User: A leucine at the start of a helix, next to a beta strand, marks this site on the ribosome maturation factor RimP from Micrococcales. How does my 67-residue minibinder sit there?

Target: MSASSNARAGRILEDLTSAVASLDLVVEDVTVMPAGKRRLVRVLVDRDLRGLDDTDTTSQVAPLDLDQVADATRLISDRLDSSDAMGEQAYVLEVSSPGTDRPLTEPRHFRRNVGRLVDVTTDSGEQLAGRIVEADAHGIRLEVTGDKGRTSRRELTYAECARTQVQVEFNRPDQAVDHADEDGEDD

Starting binder: SRRLIPIKVKPGGTVTQVEIDVRDGRITITLYPFRNLEDVPESDREAAESNADDDEEMIAIARRLLQ

In silico complex, binder last:
Amino acid sequence: MSASSNARAGRILEDLTSAVASLDLVVEDVTVMPAGKRRLVRVLVDRDLRGLDDTDTTSQVAPLDLDQVADATRLISDRLDSSDAMGEQAYVLEVSSPGTDRPLTEPRHFRRNVGRLVDVTTDSGEQLAGRIVEADAHGIRLEVTGDKGRTSRRELTYAECARTQVQVEFNRPDQAVDHADEDGEDD
Amino acid sequence: SRRLIPIKVKPGGTVTQVEIDVRDGRITITLYPFRNLEDVPESDREAAESNADDDEEMIAIARRLLQ
Repeated sequence: MSASSNARAGRILEDLTSAVASLDLVVEDVTVMPAGKRRLVRVLVDRDLRGLDDTDTTSQVAPLDLDQVADATRLISDRLDSSDAMGEQAYVLEVSSPGTDRPLTEPRHFRRNVGRLVDVTTDSGEQLAGRIVEADAHGIRLEVTGDKGRTSRRELTYAECARTQVQVEFNRPDQAVDHADEDGEDD
Repeated sequence: SRRLIPIKVKPGGTVTQVEIDVRDGRITITLYPFRNLEDVPESDREAAESNADDDEEMIAIARRLLQ
């Protein structure tokens, strides 16, 4: 095991983050692994939060769209080619935005998802579903809709959120409320 | 949905193939380097042509990536 491999990945991450900074993006992760006769470089990009005021814990952050991921891919490819980080070896480049299948594990992950429905498993094993209405340095506030449409607020620290996953939300035609297709069962 | 768009020969013979996959909020773009057009599977070219009208946005994005 080589400490220089870990340091190389860290330098690549910082360099690629600088390459996409003009797009208001950051690099969340870089992995480099063998893929047959080539290497695979996998880069995860996400929205840069440095433009938000530190006291803004409630504004929604737009997810990345295809044009933004494409622009990031071009800048990352150019930087990898120009910086000689991969040497002469051919490589496959994969650039992704996070999907709903990425668990939220860091405060910035939750902050980017204010306004989204999530499923939370707490450290005590309790299962909650609700909308993140606020995320700060210490934790989140969820709005949980219960029986008869009553809402309640639940505050959780990040340590209490053992697993948090964003739900896929149903398409909303015209102010229409998402209804279960049948006898009003939960989605 | 996953789309494979075999695109662009650069002058000098290097070819980049672009794959775009959009699912569950995740957008993934993969660039595959090829040394020659001859190394691009023939089926990838046929798929790109058959999908052109359905995927104009993806094709436009792939063309922009290969500029």

Expert: Every structure here is modelled and every binding outcome is predicted from the modelled interface, not measured. That leucine is target L66. The binder's third strand pairs with the target backbone at L93, V95 and S97, while its I27, I29 and L31 line the target helix from L66 to T73. The binder's second helix meets the same helix.

User: What does I20F/F34Y/M58L do?

Expert: Binder I20, in the second strand, and M58, in the second helix, only graze target L66, while F34 in the third strand brushes target R38. The step is predicted to strengthen binding and becomes the working design. F20 now rests against L66, while Y34 and L58 stay marginal. Covering that leucine may help, but no single mutation can take the credit.

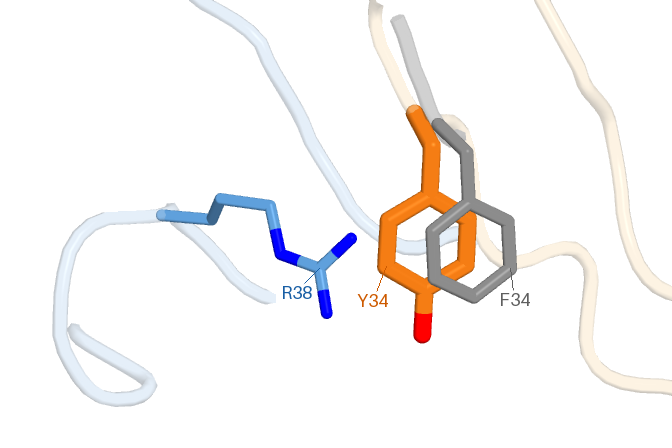
F34Y beside target R38, with the old side chain gray, the new one orange and the target blue. Dashes in these pictures mark polar contacts in a single prediction; the text follows the consensus of the predictions, so the two can differ.

User: What about R26H/P33A/R64Y?

Expert: In the binder's third strand, R26 forms a salt bridge with target D101, and P33 lies against target Y91 and V92 while its backbone hydrogen-bonds to R38. Binder R64, in the second helix, pairs with target D67. Computed binding goes down sharply. H26 finds target S97 and G99, and Y64 finds D71 and R74, but both salt bridges vanish, A33 hardly reaches the target, and binder D24 loses its backbone pairing with target T100. The lost contacts probably outweigh the new ones.

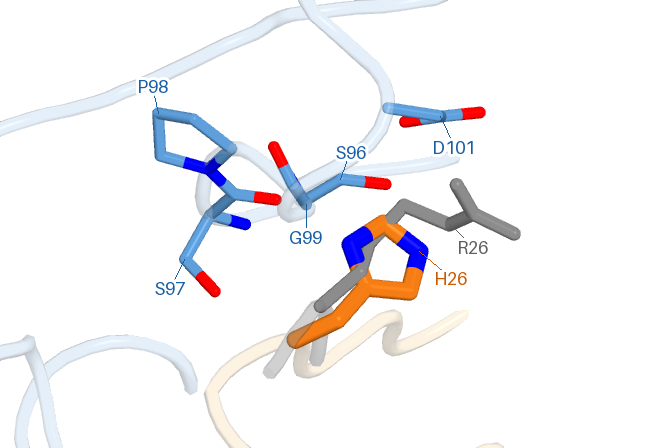
R26H with target S96, S97, P98, G99 and D101.

User: And L31Y/Y32D?

Expert: Binder L31 nestles against target T73 and L93, and its neighbour Y32 covers target V92. The result is a large predicted loss. Y31 keeps its backbone bond but shifts its packing to target S77. D32 still touches V92 and gains a salt bridge with target R38, yet binder P33 loses its contacts. This end of the strand appears to be unseated.

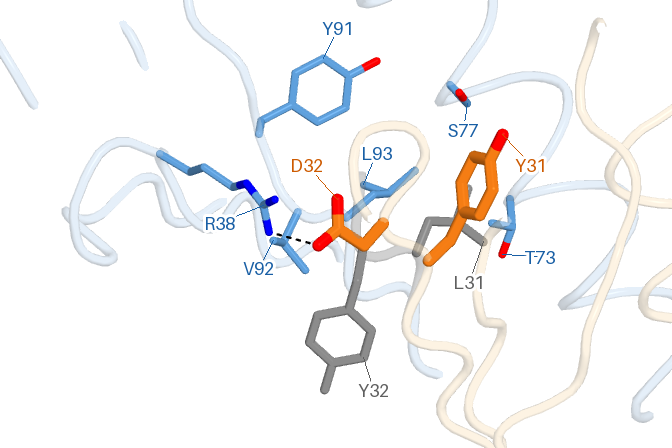
L31Y/Y32D with target R38, T73, S77, Y91, V92 and L93.

User: How does F20I/L31Y fare?

Expert: Binder F20 leans on target L66, and L31 on target T73 and L93. Predicted affinity decreases. I20 scarcely reaches L66, while Y31 keeps the leucine's partners and adds target S77. Binder K10 also gains a salt bridge with target D81. The tyrosine may fit poorly, though this step cannot separate the mutations.

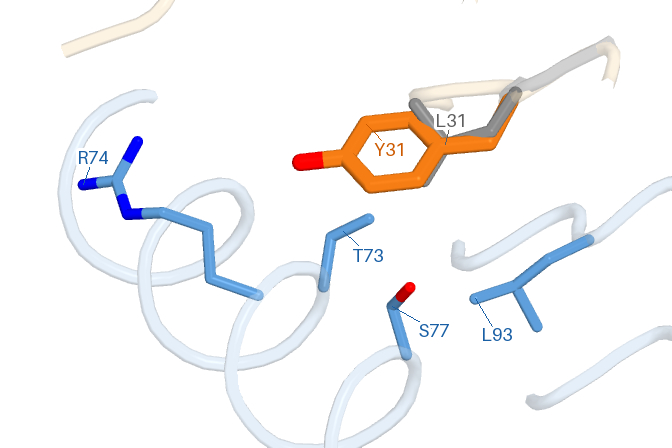
L31Y with target T73, R74, S77 and L93.

User: What happens with I7L/L31Y?

Expert: Binder I7, in the first strand, has no lasting target contact, and L31 sits against target T73 and L93. The pair is predicted to weaken binding. L7 stays off the interface, and Y31 again adds target S77. The binder's second helix trades contacts, gaining a salt bridge with target R74 and losing one with D67. The recurring tyrosine is the likelier cause.

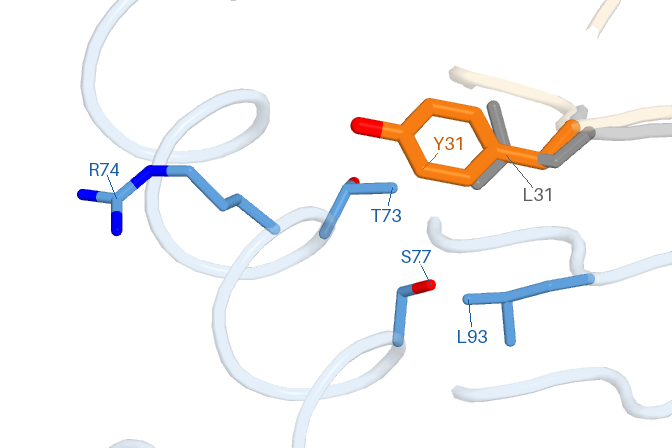
L31Y among target T73, R74, S77 and L93.

User: What does L4A change?

Expert: Binder L4 lies in the first strand, with no stable target partner. Computed binding goes down. A4 has no partner either, so the contacts do not explain the loss.

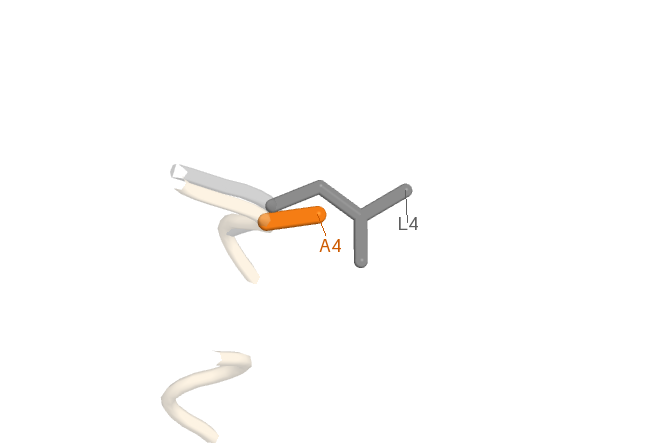
L4A, with no target residue near enough to draw.

User: And L31Y alone?

Expert: This replaces only the binder leucine touching target T73 and L93. It gives a predicted loss. Y31 retains those contacts and the backbone bond, and reaches target S77, so touching more residues need not help. A bulky ring with a polar tip probably suits this spot less than a compact aliphatic side chain.

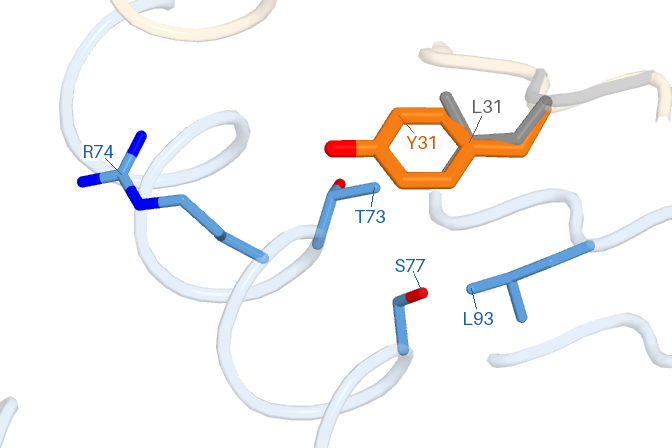
L31Y alone, near target T73, R74, S77 and L93.

User: How about L65F?

Expert: Binder L65, in the second helix, rests on target A70 and T73. Predicted affinity decreases. F65 keeps both and adds target R74. No lost contact explains this, though a rigid ring may settle less well between the helices.

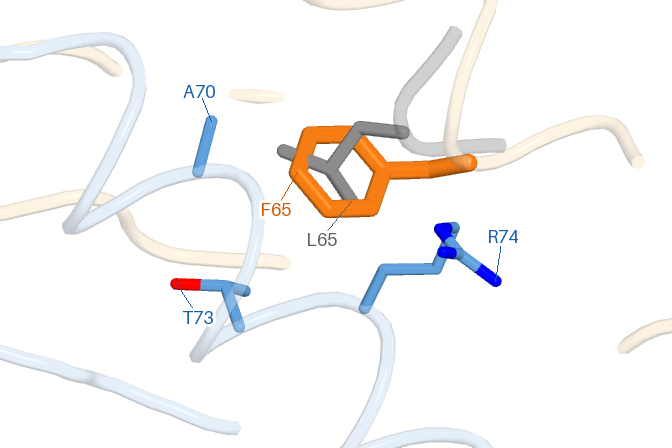
L65F with target A70, T73 and R74.

User: What comes of I27M/I29L/L58F?

Expert: Binder I27 touches target D65, L66 and V69; binder I29 touches target L66, V69, A70 and T73; and binder L58 skims L66. The step is predicted to weaken binding. M27 exchanges V69 for target L64, L29 loses L66 and T73, and F58 now presses on L66. Beta-branched isoleucine favors strands and may fit better at 27 and 29, but neither mutation is tested alone.

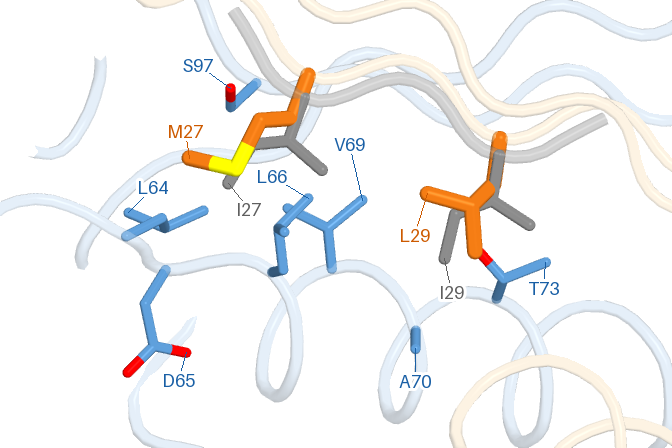
I27M/I29L with target L64, D65, L66, V69, A70, T73 and S97.

User: What about R26A?

Expert: Binder R26 makes the salt bridge to target D101. Computed binding is essentially unchanged, and the working design keeps arginine. A26 only brushes target S97, P98 and G99. The bridge seems dispensable, perhaps because water competes for these charges, so its loss alone is unlikely to explain the R26H/P33A/R64Y result.

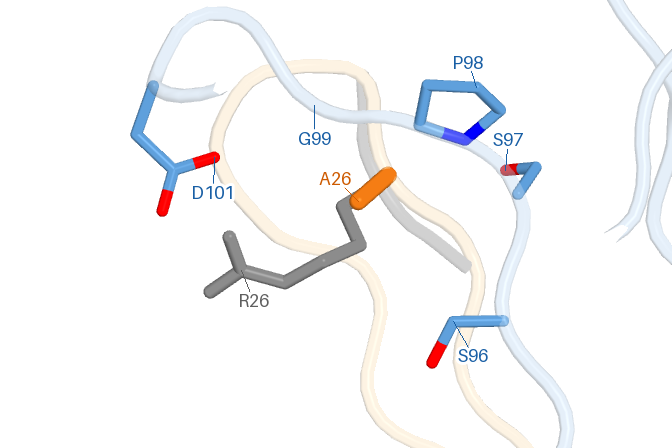
R26A with target S96, S97, P98, G99 and D101.

User: And P6F?

Expert: Binder P6, in the first strand, has no lasting target contact. Predicted affinity increases, and F6 joins the working design. It too stays off the interface. Elsewhere, binder I59 meets target A70, R63 replaces R64 as the partner of target D67, and binder I29 and I61 leave target L66. Proline suits strands poorly, so the benefit may come indirectly through the binder's fold.

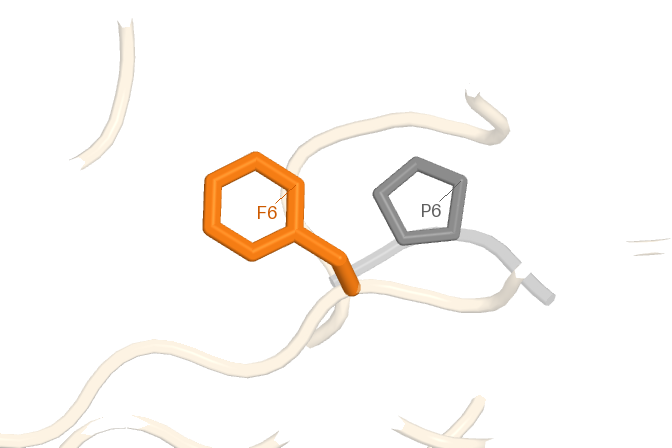
P6F, with no target residue close enough to show.

User: What does F20I/I59V do?

Expert: Binder F20 lies on target L66, and I59, in the second helix, on target A70. Computed binding goes up, so both mutations are carried forward. I20 only grazes L66 and V59 leaves the interface, but binder E57, L58 and I61 now gather around L66. Binder T28 loses its hydrogen bond to target S96, and R63 its bridge to target D67. Smaller side chains may let the helix settle over L66, and the ring at 20 appears unnecessary here.

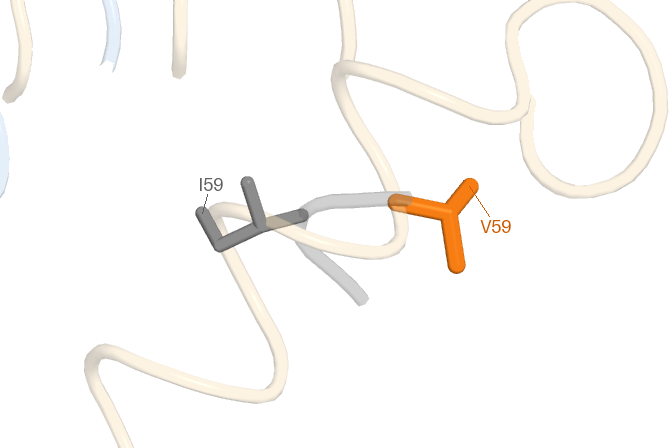
I59V, with the old binder overlaid on the new pose and no target residue near enough to draw.

User: How does I29Q/L31V/L65F turn out?

Expert: All three binder residues touch target T73. I29 also meets target V69 and A70, L31 meets L93, and L65 meets A70 and R74. Predicted affinity decreases steeply. Q29 loses V69 and A70, V31 keeps only its backbone bond, and F65 loses A70. The strands still pair, which points to poorer hydrophobic packing as the likely cause.

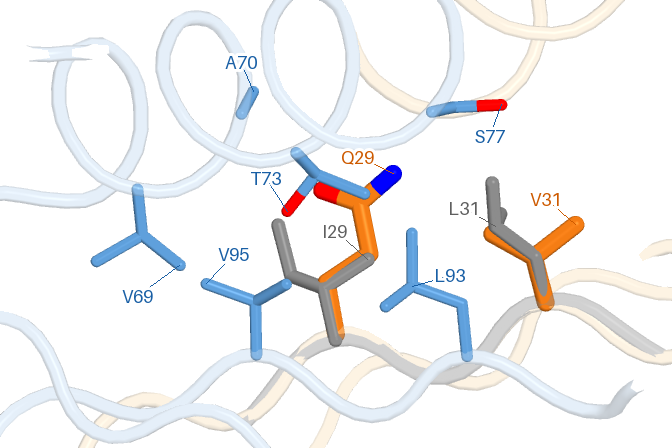
I29Q/L31V with target V69, A70, T73, S77, L93 and V95.

User: What about L31I?

Expert: Binder L31 still sits against target T73 and L93. Predicted binding holds about level, and leucine stays. I31 keeps T73 and the backbone bond but gives up packing against L93, suggesting that an aliphatic side chain of this size matters more than its exact shape.

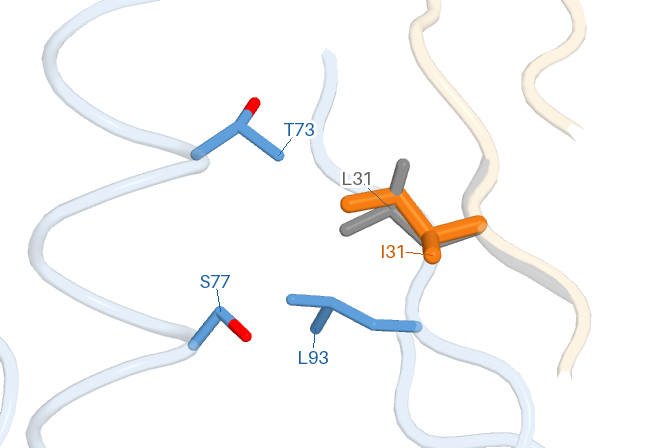
L31I with target T73, S77 and L93.

User: And T28H/L65D?

Expert: Binder T28, in the third strand, lies across target E94 and S96, while binder L65 covers target A70, T73 and R74. This step brings a predicted loss. H28 adds a hydrogen bond to E94, but the new aspartate has no steady partner. Binder E57, L58 and I61 release target L66 as V59 moves onto it. Replacing a hydrophobic contact with a charge probably displaces the helix, though the histidine could contribute.

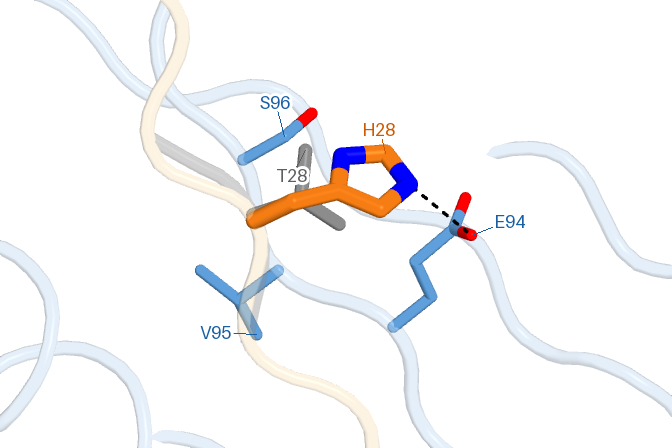
T28H with target E94, V95 and S96.

User: Which design is best overall?

Expert: The working design after F20I/I59V, with a large predicted gain over the start and a confidently modelled interface. It carries P6F/F34Y/M58L/I59V, with position 20 back to isoleucine.

Final binder: SRRLIFIKVKPGGTVTQVEIDVRDGRITITLYPYRNLEDVPESDREAAESNADDDEELVAIARRLLQ

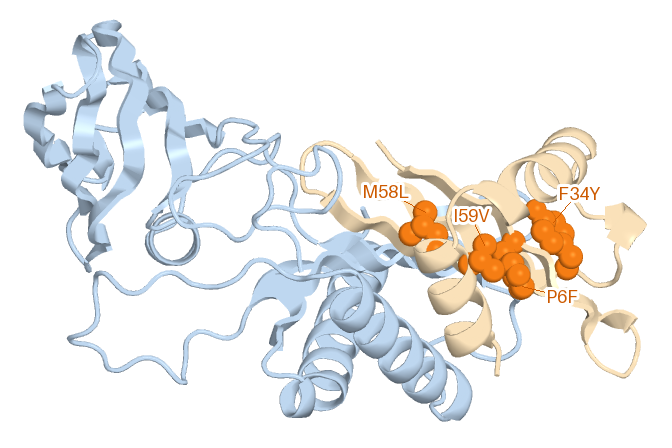
The final complex, with the target pale blue, the binder pale orange and side chains that differ from the start as orange spheres.

User: What does this target want from a binder?

Expert: The predictions favor a strand paired with target L93 to S97, presenting aliphatic side chains to the neighbouring helix: isoleucine at binder 27 and 29, and leucine or isoleucine at 31. Binder P33 against target Y91 and V92 also looks worth keeping, although the evidence for 27, 29 and 33 comes from combined mutations. They favor a binder helix that covers target L66 with L58 and I61 and places L65 against target A70 and T73. The salt bridge from binder R26 appears optional, while positions off the interface can matter, with leucine preferred to alanine at 4 and phenylalanine to proline at 6.

The predictions argue against tyrosine at binder 31 and phenylalanine at 65 and, less directly, against polar or charged side chains at 29 and 65.